The target is a nitroreductase from Actinomycetes. Its binding site combines an N-terminal helix, a patch of nonpolar strand residues and several lysine-bearing loops, and the binder is a 121-residue nanobody.

Target sequence: MDWSRENAEQYMSSGGTEGTEMKGKPVVLLTTVGAKTGKLRKTPLMRVEHNGQYAIVASLGGAPKHPVWYHNVVKNPRVELQDGTVTGDYDAREVFGDEKAQWWERAVAAWPDYADYQQKTDREIPVFVLTPVG

Starting nanobody: QVQLVESGGGSVQAGGSLRLSCAASGYTLYIFAMAWFRQAPGKGDERVAVIFKEPGFTNYADSVKGRFTISQDNAKNTVYLQMNSLKPEDTALYYCASVEDDDDDDPYYNWGQGTQVTVSS

In silico complex, binder last:
């Protein structure tokens, strides 16, 4: 595959799905609508799935501000999620309290580093639950 | 802004190894991915490897799978490319890129100047 800087920019903004998609890897690809631009944004995230619902965790490695996609989801909670070869539409709902604690446990079980990320920041890392549309 | 400085390039015999480093400085906290690219003479740019800060997920070009490993040291804001079992066709200018979200919801890229790798038969 030939790559140029121009093609590299487009490839990364598409989530890098050509020839290297998430086969057997514990990653999903989130598509959100840009809160300011209206453009589609694709973000690879850790796969956290339970009974057809997914959690997406706005940790950005423990950075002091939320990732940009958090704001995109707040403004437009209809998102697309690709899990392997399957892509669908989901409604995102931020969770709190006991429900957040349950999903946080599932997220840490999938990726133990989430606990470390929370220690790095004073912000409480948001969790959204994605429910299939339809 | 983010500045990227590559190091570790050089000449090596086929079958040898090199380790490239890319040190990021400046406003680096919102970088969500870093990548290595290469440009061989007479060829277009090739994305060699990418690492996403969260979840630490990596992806490789087919041409380097099993031979190259990308890794990161977030404390030093540095990514590495361990290149093993080098072949003459790996000869290229290797350069790194960082990717962050912009206020405009577009990915924003910064590019390094590159470090030359030459693999002799």
């Amino acid at each position: 595959m030939d790559w140029s800087r121009e093609n590299a920019e487009q490839y990364m903004s598409s989530g890098g799905t050509e020839g290297t998609e998430m086969k057997g890897k514990p990653v999903v690809l989130l598509t959100t609508v840009g809160a300011k631009t209206g453009k589609l944004r694709k973000t690879p995230l850790m796969r956290v799935e339970h009974n057809g619902q997914y959690a997406i965790v706005a940790s950005l490695g423990g950075a002091p501000k939320h990732p940009v996609w958090y704001h995109n989801v707040v403004k437009n909670p209809r998102v697309e999620l690709q899990d392997g070869t399957v892509t669908g539409d989901y409604d995102a709902r931020e969770v709190f309290g006991d429900e957040k604690a349950q999903w946080w446990e599932r997220a840490v079980a999938a990726w133990p580093d989430y606990a470390d990320y929370q220690q790095k920041t004073d912000r409480e890392i948001p969790v959204f639950v994605l429910t299939p549309v339809g | 802004q983010v500045q990227l400085v590559e190091s570790g390039g050089g000449s090596v015999q086929a079958g040898g190894s090199l380790r490239l480093s890319c040190a990021a400085s400046g406003y680096t906290l919102y970088i969500f991915a870093m990548a290595w690219f290469r440009q061989a003479p007479g060829k277009g740019d090739e994305r060699v490897a990418v690492i996403f800060k969260e979840p630490g997920f990596t992806n490789y070009a087919d041409s380097v799978k099993g031979r190259f490993t990308i890794s990161q040291d977030n404390a030093k804001n540095t990514v590495y490319l361990q290149m093993n079992s080098l072949k003459p066709e790996d000869t290229a200018l290797y350069y790194c890129a960082s990717v962050e979200d912009d206020d405009d919801d577009d990915p924003y890229y910064n590019w390094g100047q590159g470090t030359q790798v030459t693999v002799s038969s």

Residues are numbered sequentially along each chain, not by an antibody scheme. All structures and binding outcomes here are computer predictions, with nothing measured at the bench.

In the starting design, CDR1 lies against the target loop from L60 to K65, and CDR2 covers target V27, P44 and M46. The acidic CDR3 reaches target K36 and R41, and joins the framework along the helix bearing A8 and M12. Each mutant is made from, and compared with, the running best, initially this design.

The first mutant combines Y30G, P107Y and Y109H. Binder Y30 rests on target L60, A63 and K65, P107 on R41, and Y109 on E9 and M12. Predicted binding is weaker, and no reliable pose emerges. Losing the ring at position 30 may matter, but the three effects cannot be separated.

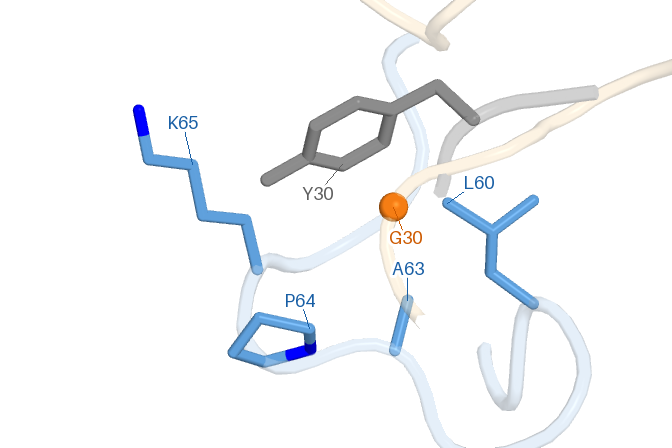
Y30G is shown near target L60, A63, P64 and K65, with the old side chain gray, the new one orange and target residues blue. Dashes in these pictures mark polar contacts in a single prediction; the description keeps to bonds found in a majority of the models.

Y109W alone enlarges the ring that meets target E9 and M12. Predicted binding is essentially unchanged, and the tyrosine stays. The tryptophan touches target A8 instead, apparently trading one helix contact for another of similar worth.

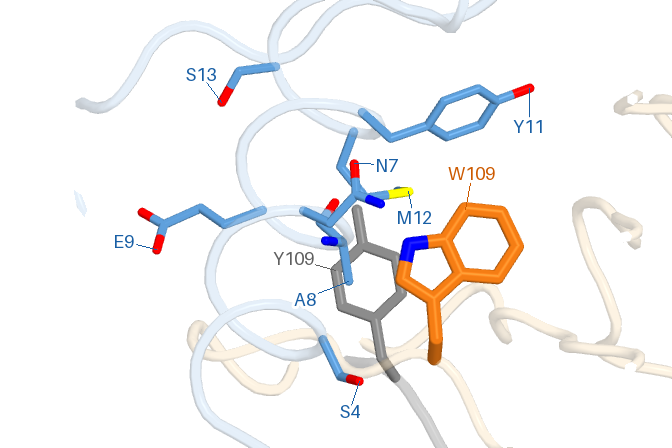
Y109W is shown with target A8, E9 and M12.

F32I replaces a CDR1 phenylalanine that only grazes target L60. This mutant is predicted to bind more strongly and becomes the running best. Isoleucine is equally peripheral, so its own contacts do not explain the gain. Elsewhere, binder F52 picks up target G16, while binder D106 loses its salt bridge to K39.

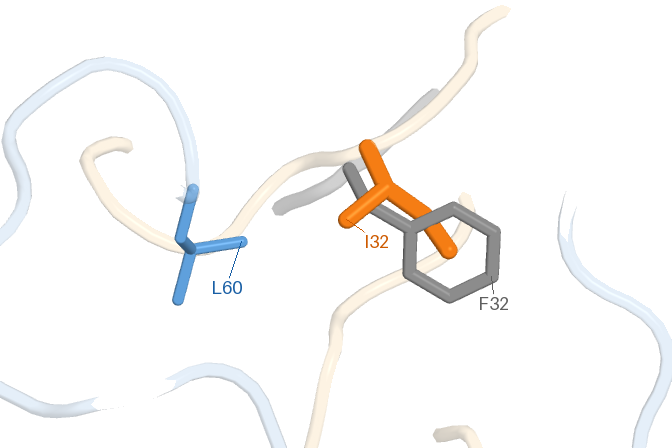
F32I is shown beside target L60.

Y30W alters the tyrosine that now spans target L60, A63, P64 and K65. Predicted binding weakens. Tryptophan retains only P64 and K65, suggesting that the larger ring fits this loop less well.

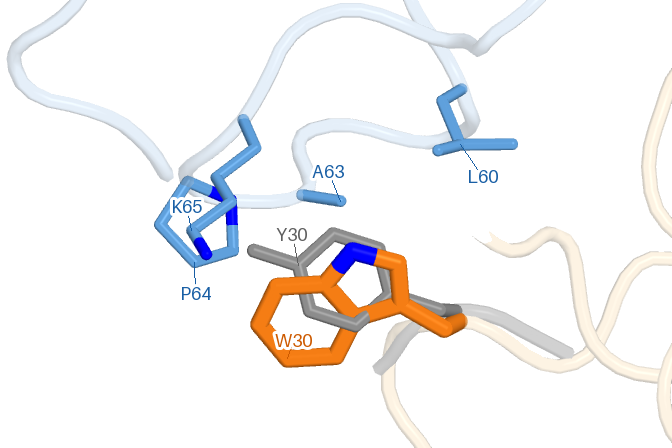
Y30W is shown with target L60, A63, P64 and K65.

In CDR2, N59H replaces an asparagine that hydrogen-bonds to target Y11, T20 and the backbone of G16. The result is weaker predicted binding. Histidine lies against target E18 without those bonds, and the nanobody shifts. The small amide probably offers a bonding geometry that the ring cannot reproduce.

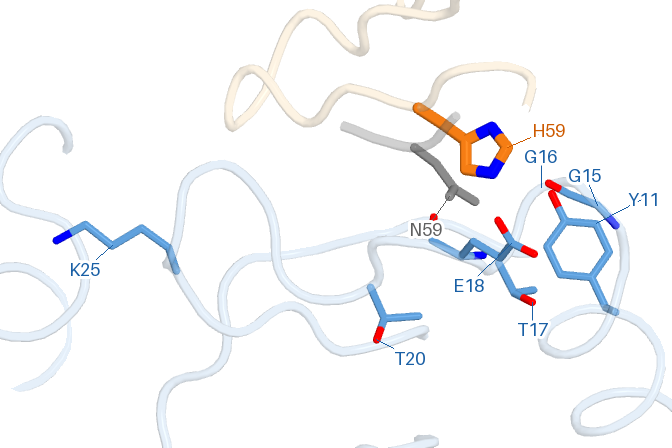
N59H is shown among target Y11, G16, E18 and T20.

Y30F, D101S and D103N come together. Binder Y30 lies along the target's L60 loop, D101 touches L60, P67 and V68 and bonds to the V68 backbone, and D103 pairs with K65. Predicted binding is much weaker, with no dependable placement of the nanobody. Removing a hydroxyl and two charges may strip polar anchors, though no single replacement can be blamed.

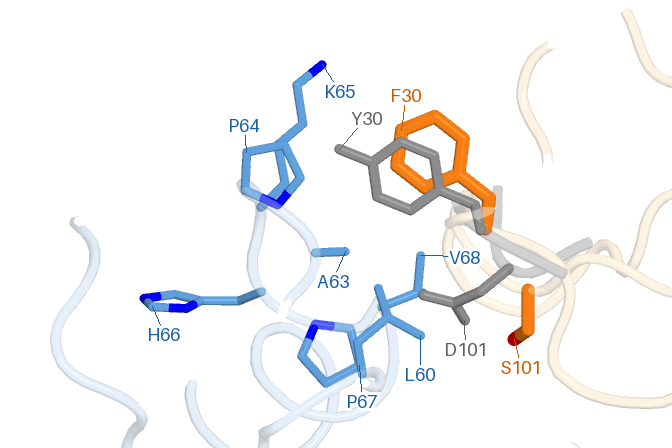
Y30F and D101S are laid onto the earlier pose, near target L60, K65, P67 and V68.

Another mutant carries L29I, T58Y and D105N. Binder L29 and T58 merely brush the target, at A63/P64 and K25 respectively, whereas D105 hydrogen-bonds to the backbone of target A35, K36 and T37 and forms a salt bridge with R41. Predicted binding falls sharply. In a shifted pose, I29 meets target P64 and K65 and Y58 meets M22, but N105 hardly reaches even R41. Loss of the aspartate's network is the likeliest cause, although it is not isolated here.

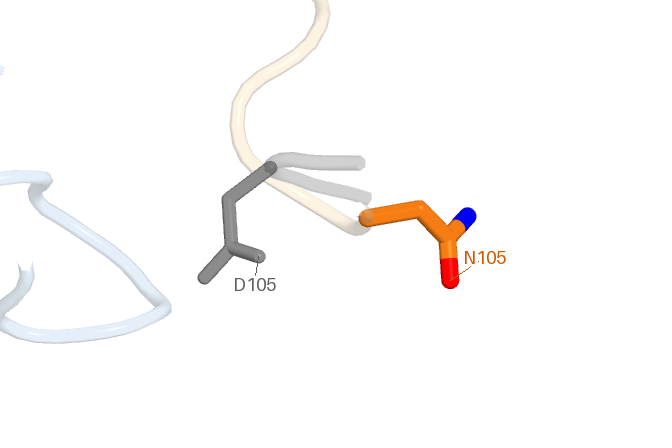
D105N is shown with the old binder laid onto the new pose and no target residue close enough to draw.

F52S, D102E and D104E shrink one side chain and lengthen two. Binder F52 covers target G15, G16 and P44, D102 skims V68, and D104 pairs with K36. Binding is predicted to be far weaker, and the pose is uncertain. Serine may leave the glycine and proline surface uncovered, but the longer acids could also contribute.

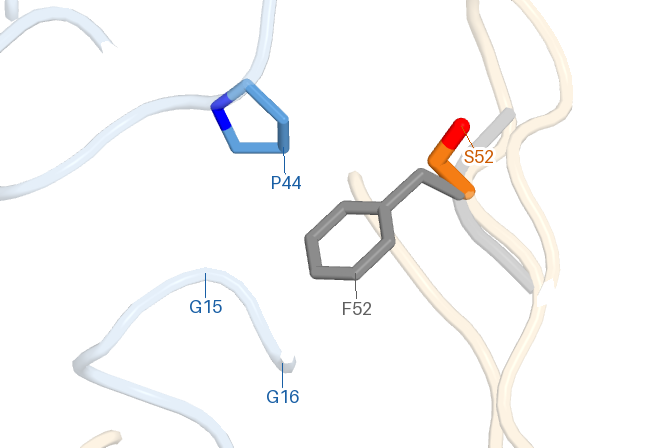
F52S is laid onto the earlier pose beside target G15, G16 and P44.

D105T changes only the aspartate that grips the target's A35 to T37 loop and R41. Predicted binding is weaker. Threonine keeps just a backbone hydrogen bond to R41. As the asparagine mutant also suggests, this site seems to need a carboxylate, which can accept several backbone hydrogen bonds while pairing with arginine.

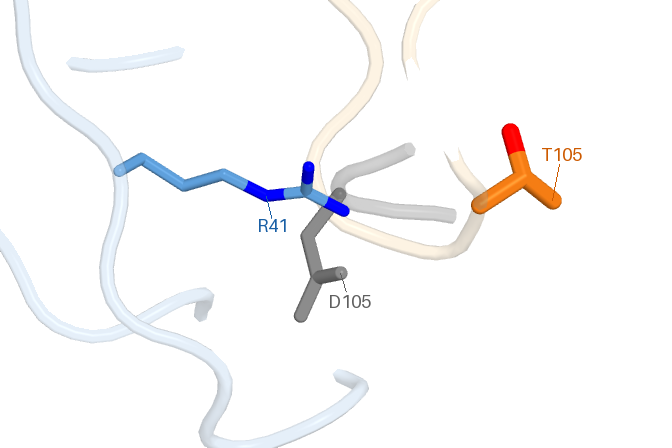
D105T is shown near target R41, with the old binder laid onto the new pose.

F52W, P55I and P107Y act on three patches: binder F52 touches target G15, G16 and P44, P55 touches L45 and M46, and P107 touches R41. Predicted binding strengthens, and all three join I32 in the running best. W52 reaches target M12 and bonds to the G15 backbone, I55 adds target V27 and P44, and Y107 also settles on M12. Broader nonpolar coverage plausibly explains their joint benefit.

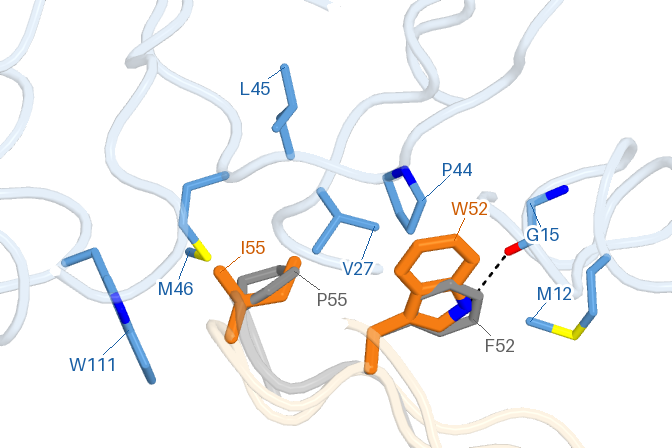
P55I and F52W are shown with target M12, G15, V27, P44, L45 and M46.

Y107L exchanges the new tyrosine on target M12 for an aliphatic residue. Weaker predicted binding follows. Leucine lies against target R41, as proline did, which suggests that the longer aromatic side chain is useful for reaching the methionine.

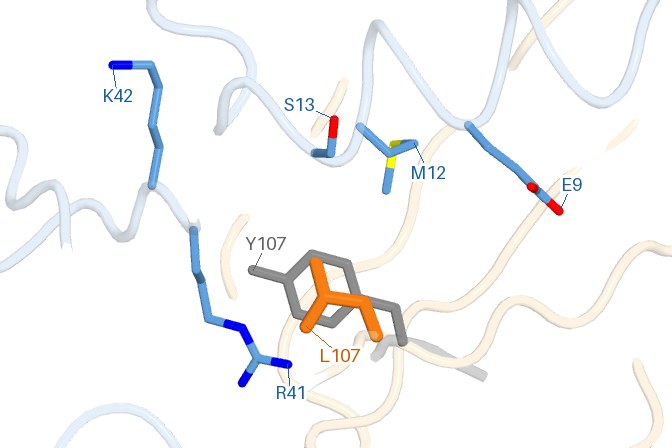
Y107L is shown with target M12 and R41.

A97W places a large ring at the base of CDR3, where alanine makes no consistent target contact. Predicted binding is stronger, and the replacement is carried forward. W97 lies on target A8 and M12, probably filling unused space against the helix. Binder F37 and R47 gain contacts with target N7, although binder W52 lets go of G15.

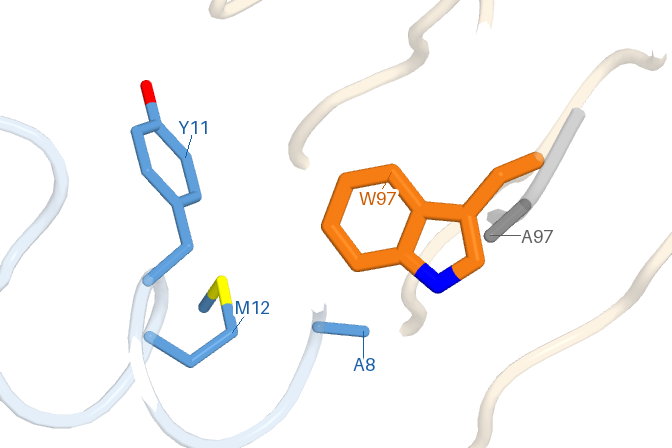
A97W is shown with target A8, Y11 and M12.

I32F, W52F and I55P restore three starting residues. Binder I32 lightly touches target M12 and L60, W52 bonds to Y11 and covers M12, G16 and P44, and I55 spans V27, P44, L45 and M46. The mutant is predicted to bind much more weakly. F32 makes closer contact, but F52 loses target Y11 and M12, and P55 exchanges V27 and P44 for target W111. Reduced CDR2 coverage is a plausible cause.

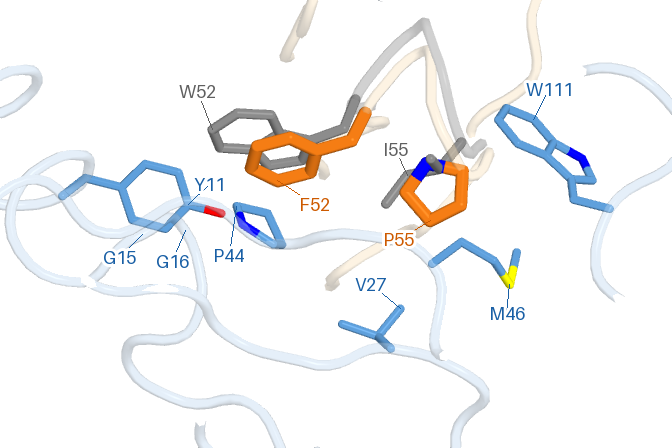
I55P and W52F are shown with target Y11, G16, V27, P44 and M46.

V99A trims a CDR3 valine that rests on target M12. Predicted binding declines. Alanine still touches M12, but with two fewer methyl groups it presumably encloses the methionine less snugly.

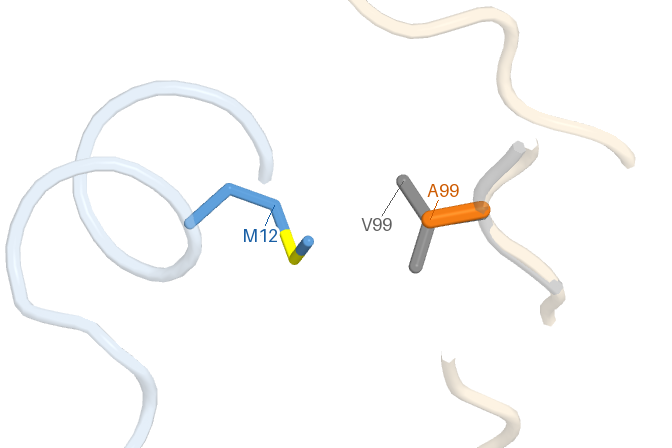
V99A is shown beside target M12.

I55K introduces a charge where isoleucine covers target V27, P44, L45 and M46. Predicted binding is far weaker, and no trustworthy pose is found. The cost of burying an amine in this nonpolar patch is a likely reason.

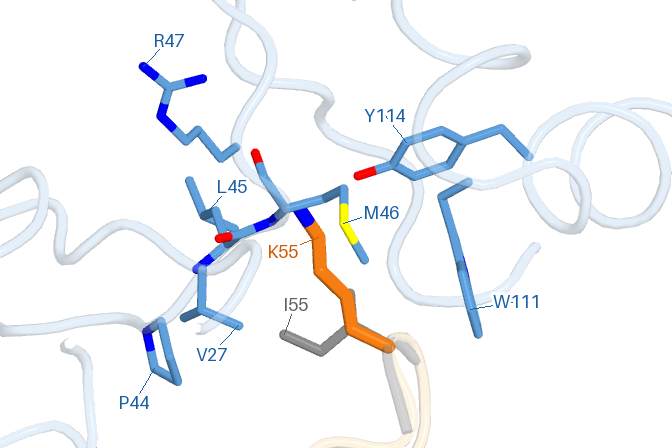
I55K is laid onto the earlier pose among target V27, P44, L45 and M46.

D101F replaces the aspartate that touches target P67 and V68 and bonds to the V68 backbone. A large drop in predicted binding results. Phenylalanine keeps contact with V68 but cannot form the bond, and the pose moves. Despite its nonpolar neighbours, this position appears to suit a compact carboxylate.

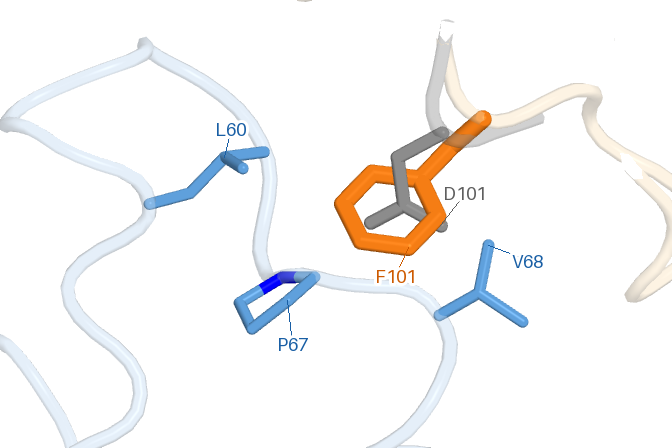
D101F is shown with target L60, P67 and V68.

I55P by itself returns proline to the position covering target V27, P44, L45 and M46. Predicted binding is weaker. Proline keeps only L45 and M46, and the adjacent binder E54 loses backbone hydrogen bonds to target W111 and Y117 while gaining a bond to Y114. Both packing and backbone geometry may suffer. The loss is smaller than in the triple reversion, implying that I32F, W52F or both contribute there.

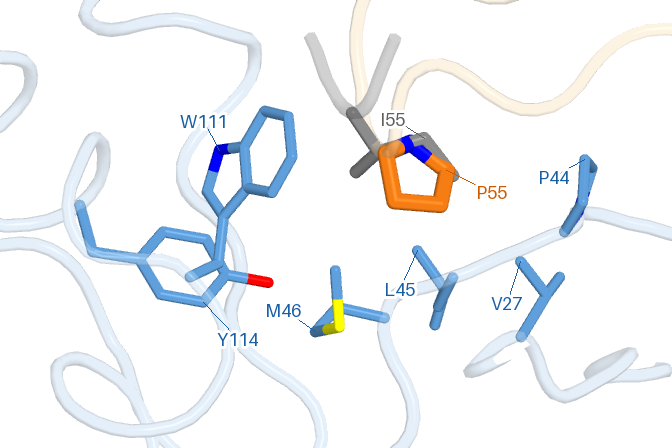
I55P is shown with target V27, P44, L45, M46, W111 and Y114.

V99F enlarges the valine lying on target M12. Predicted binding weakens greatly. Phenylalanine touches target M12 and S13, but the nanobody is displaced and CDR1 loses contacts with target A63 and P64. Taken with V99A, this suggests a space that fits valine closely.

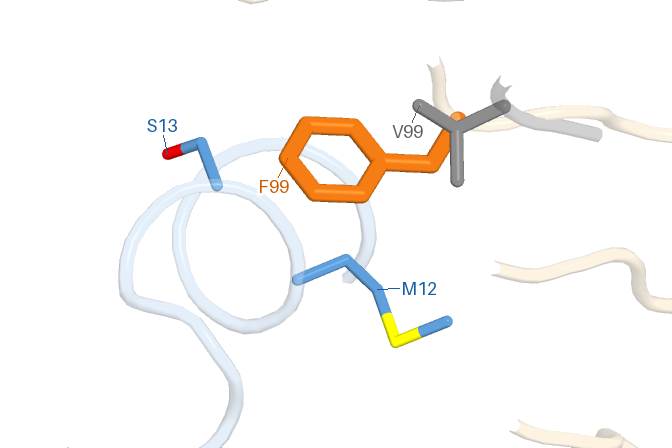
V99F is shown with target M12 and S13.

The best design overall carries F32I, F52W, P55I, A97W and P107Y, and its predicted binding is much stronger than that of the starting nanobody.

Final sequence: QVQLVESGGGSVQAGGSLRLSCAASGYTLYIIAMAWFRQAPGKGDERVAVIWKEIGFTNYADSVKGRFTISQDNAKNTVYLQMNSLKPEDTALYYCWSVEDDDDDDYYYNWGQGTQVTVSS

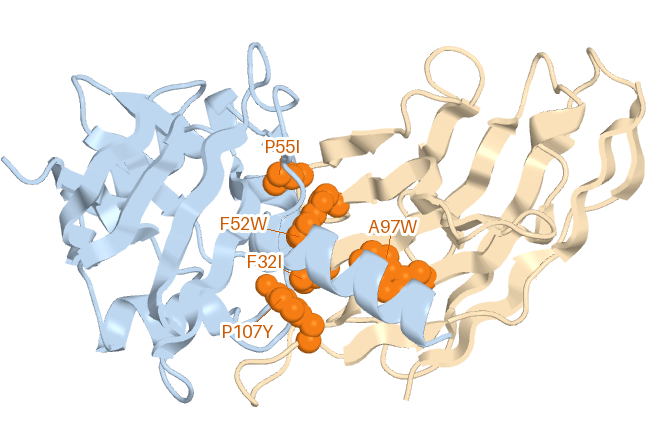
The final complex is shown with the target pale blue, the binder pale orange and side chains that differ from the start as orange spheres.

The predictions favor a binder that surrounds target M12 with aromatic side chains at positions 52, 97 and 107, with a valine-sized residue at 99. They favor isoleucine at 55 for the nonpolar strand patch, and also at 32, for reasons the contacts leave open. Around this core they prefer tyrosine at 30, asparagine at 59, and aspartates at 101 and 105 that bond to the target's backbone, while position 109 accepts either tyrosine or tryptophan. They argue against lysine or proline at 55, added bulk at 30, 99 or 101, a smaller residue at 99 or 107, and loss of the carboxylate at 105.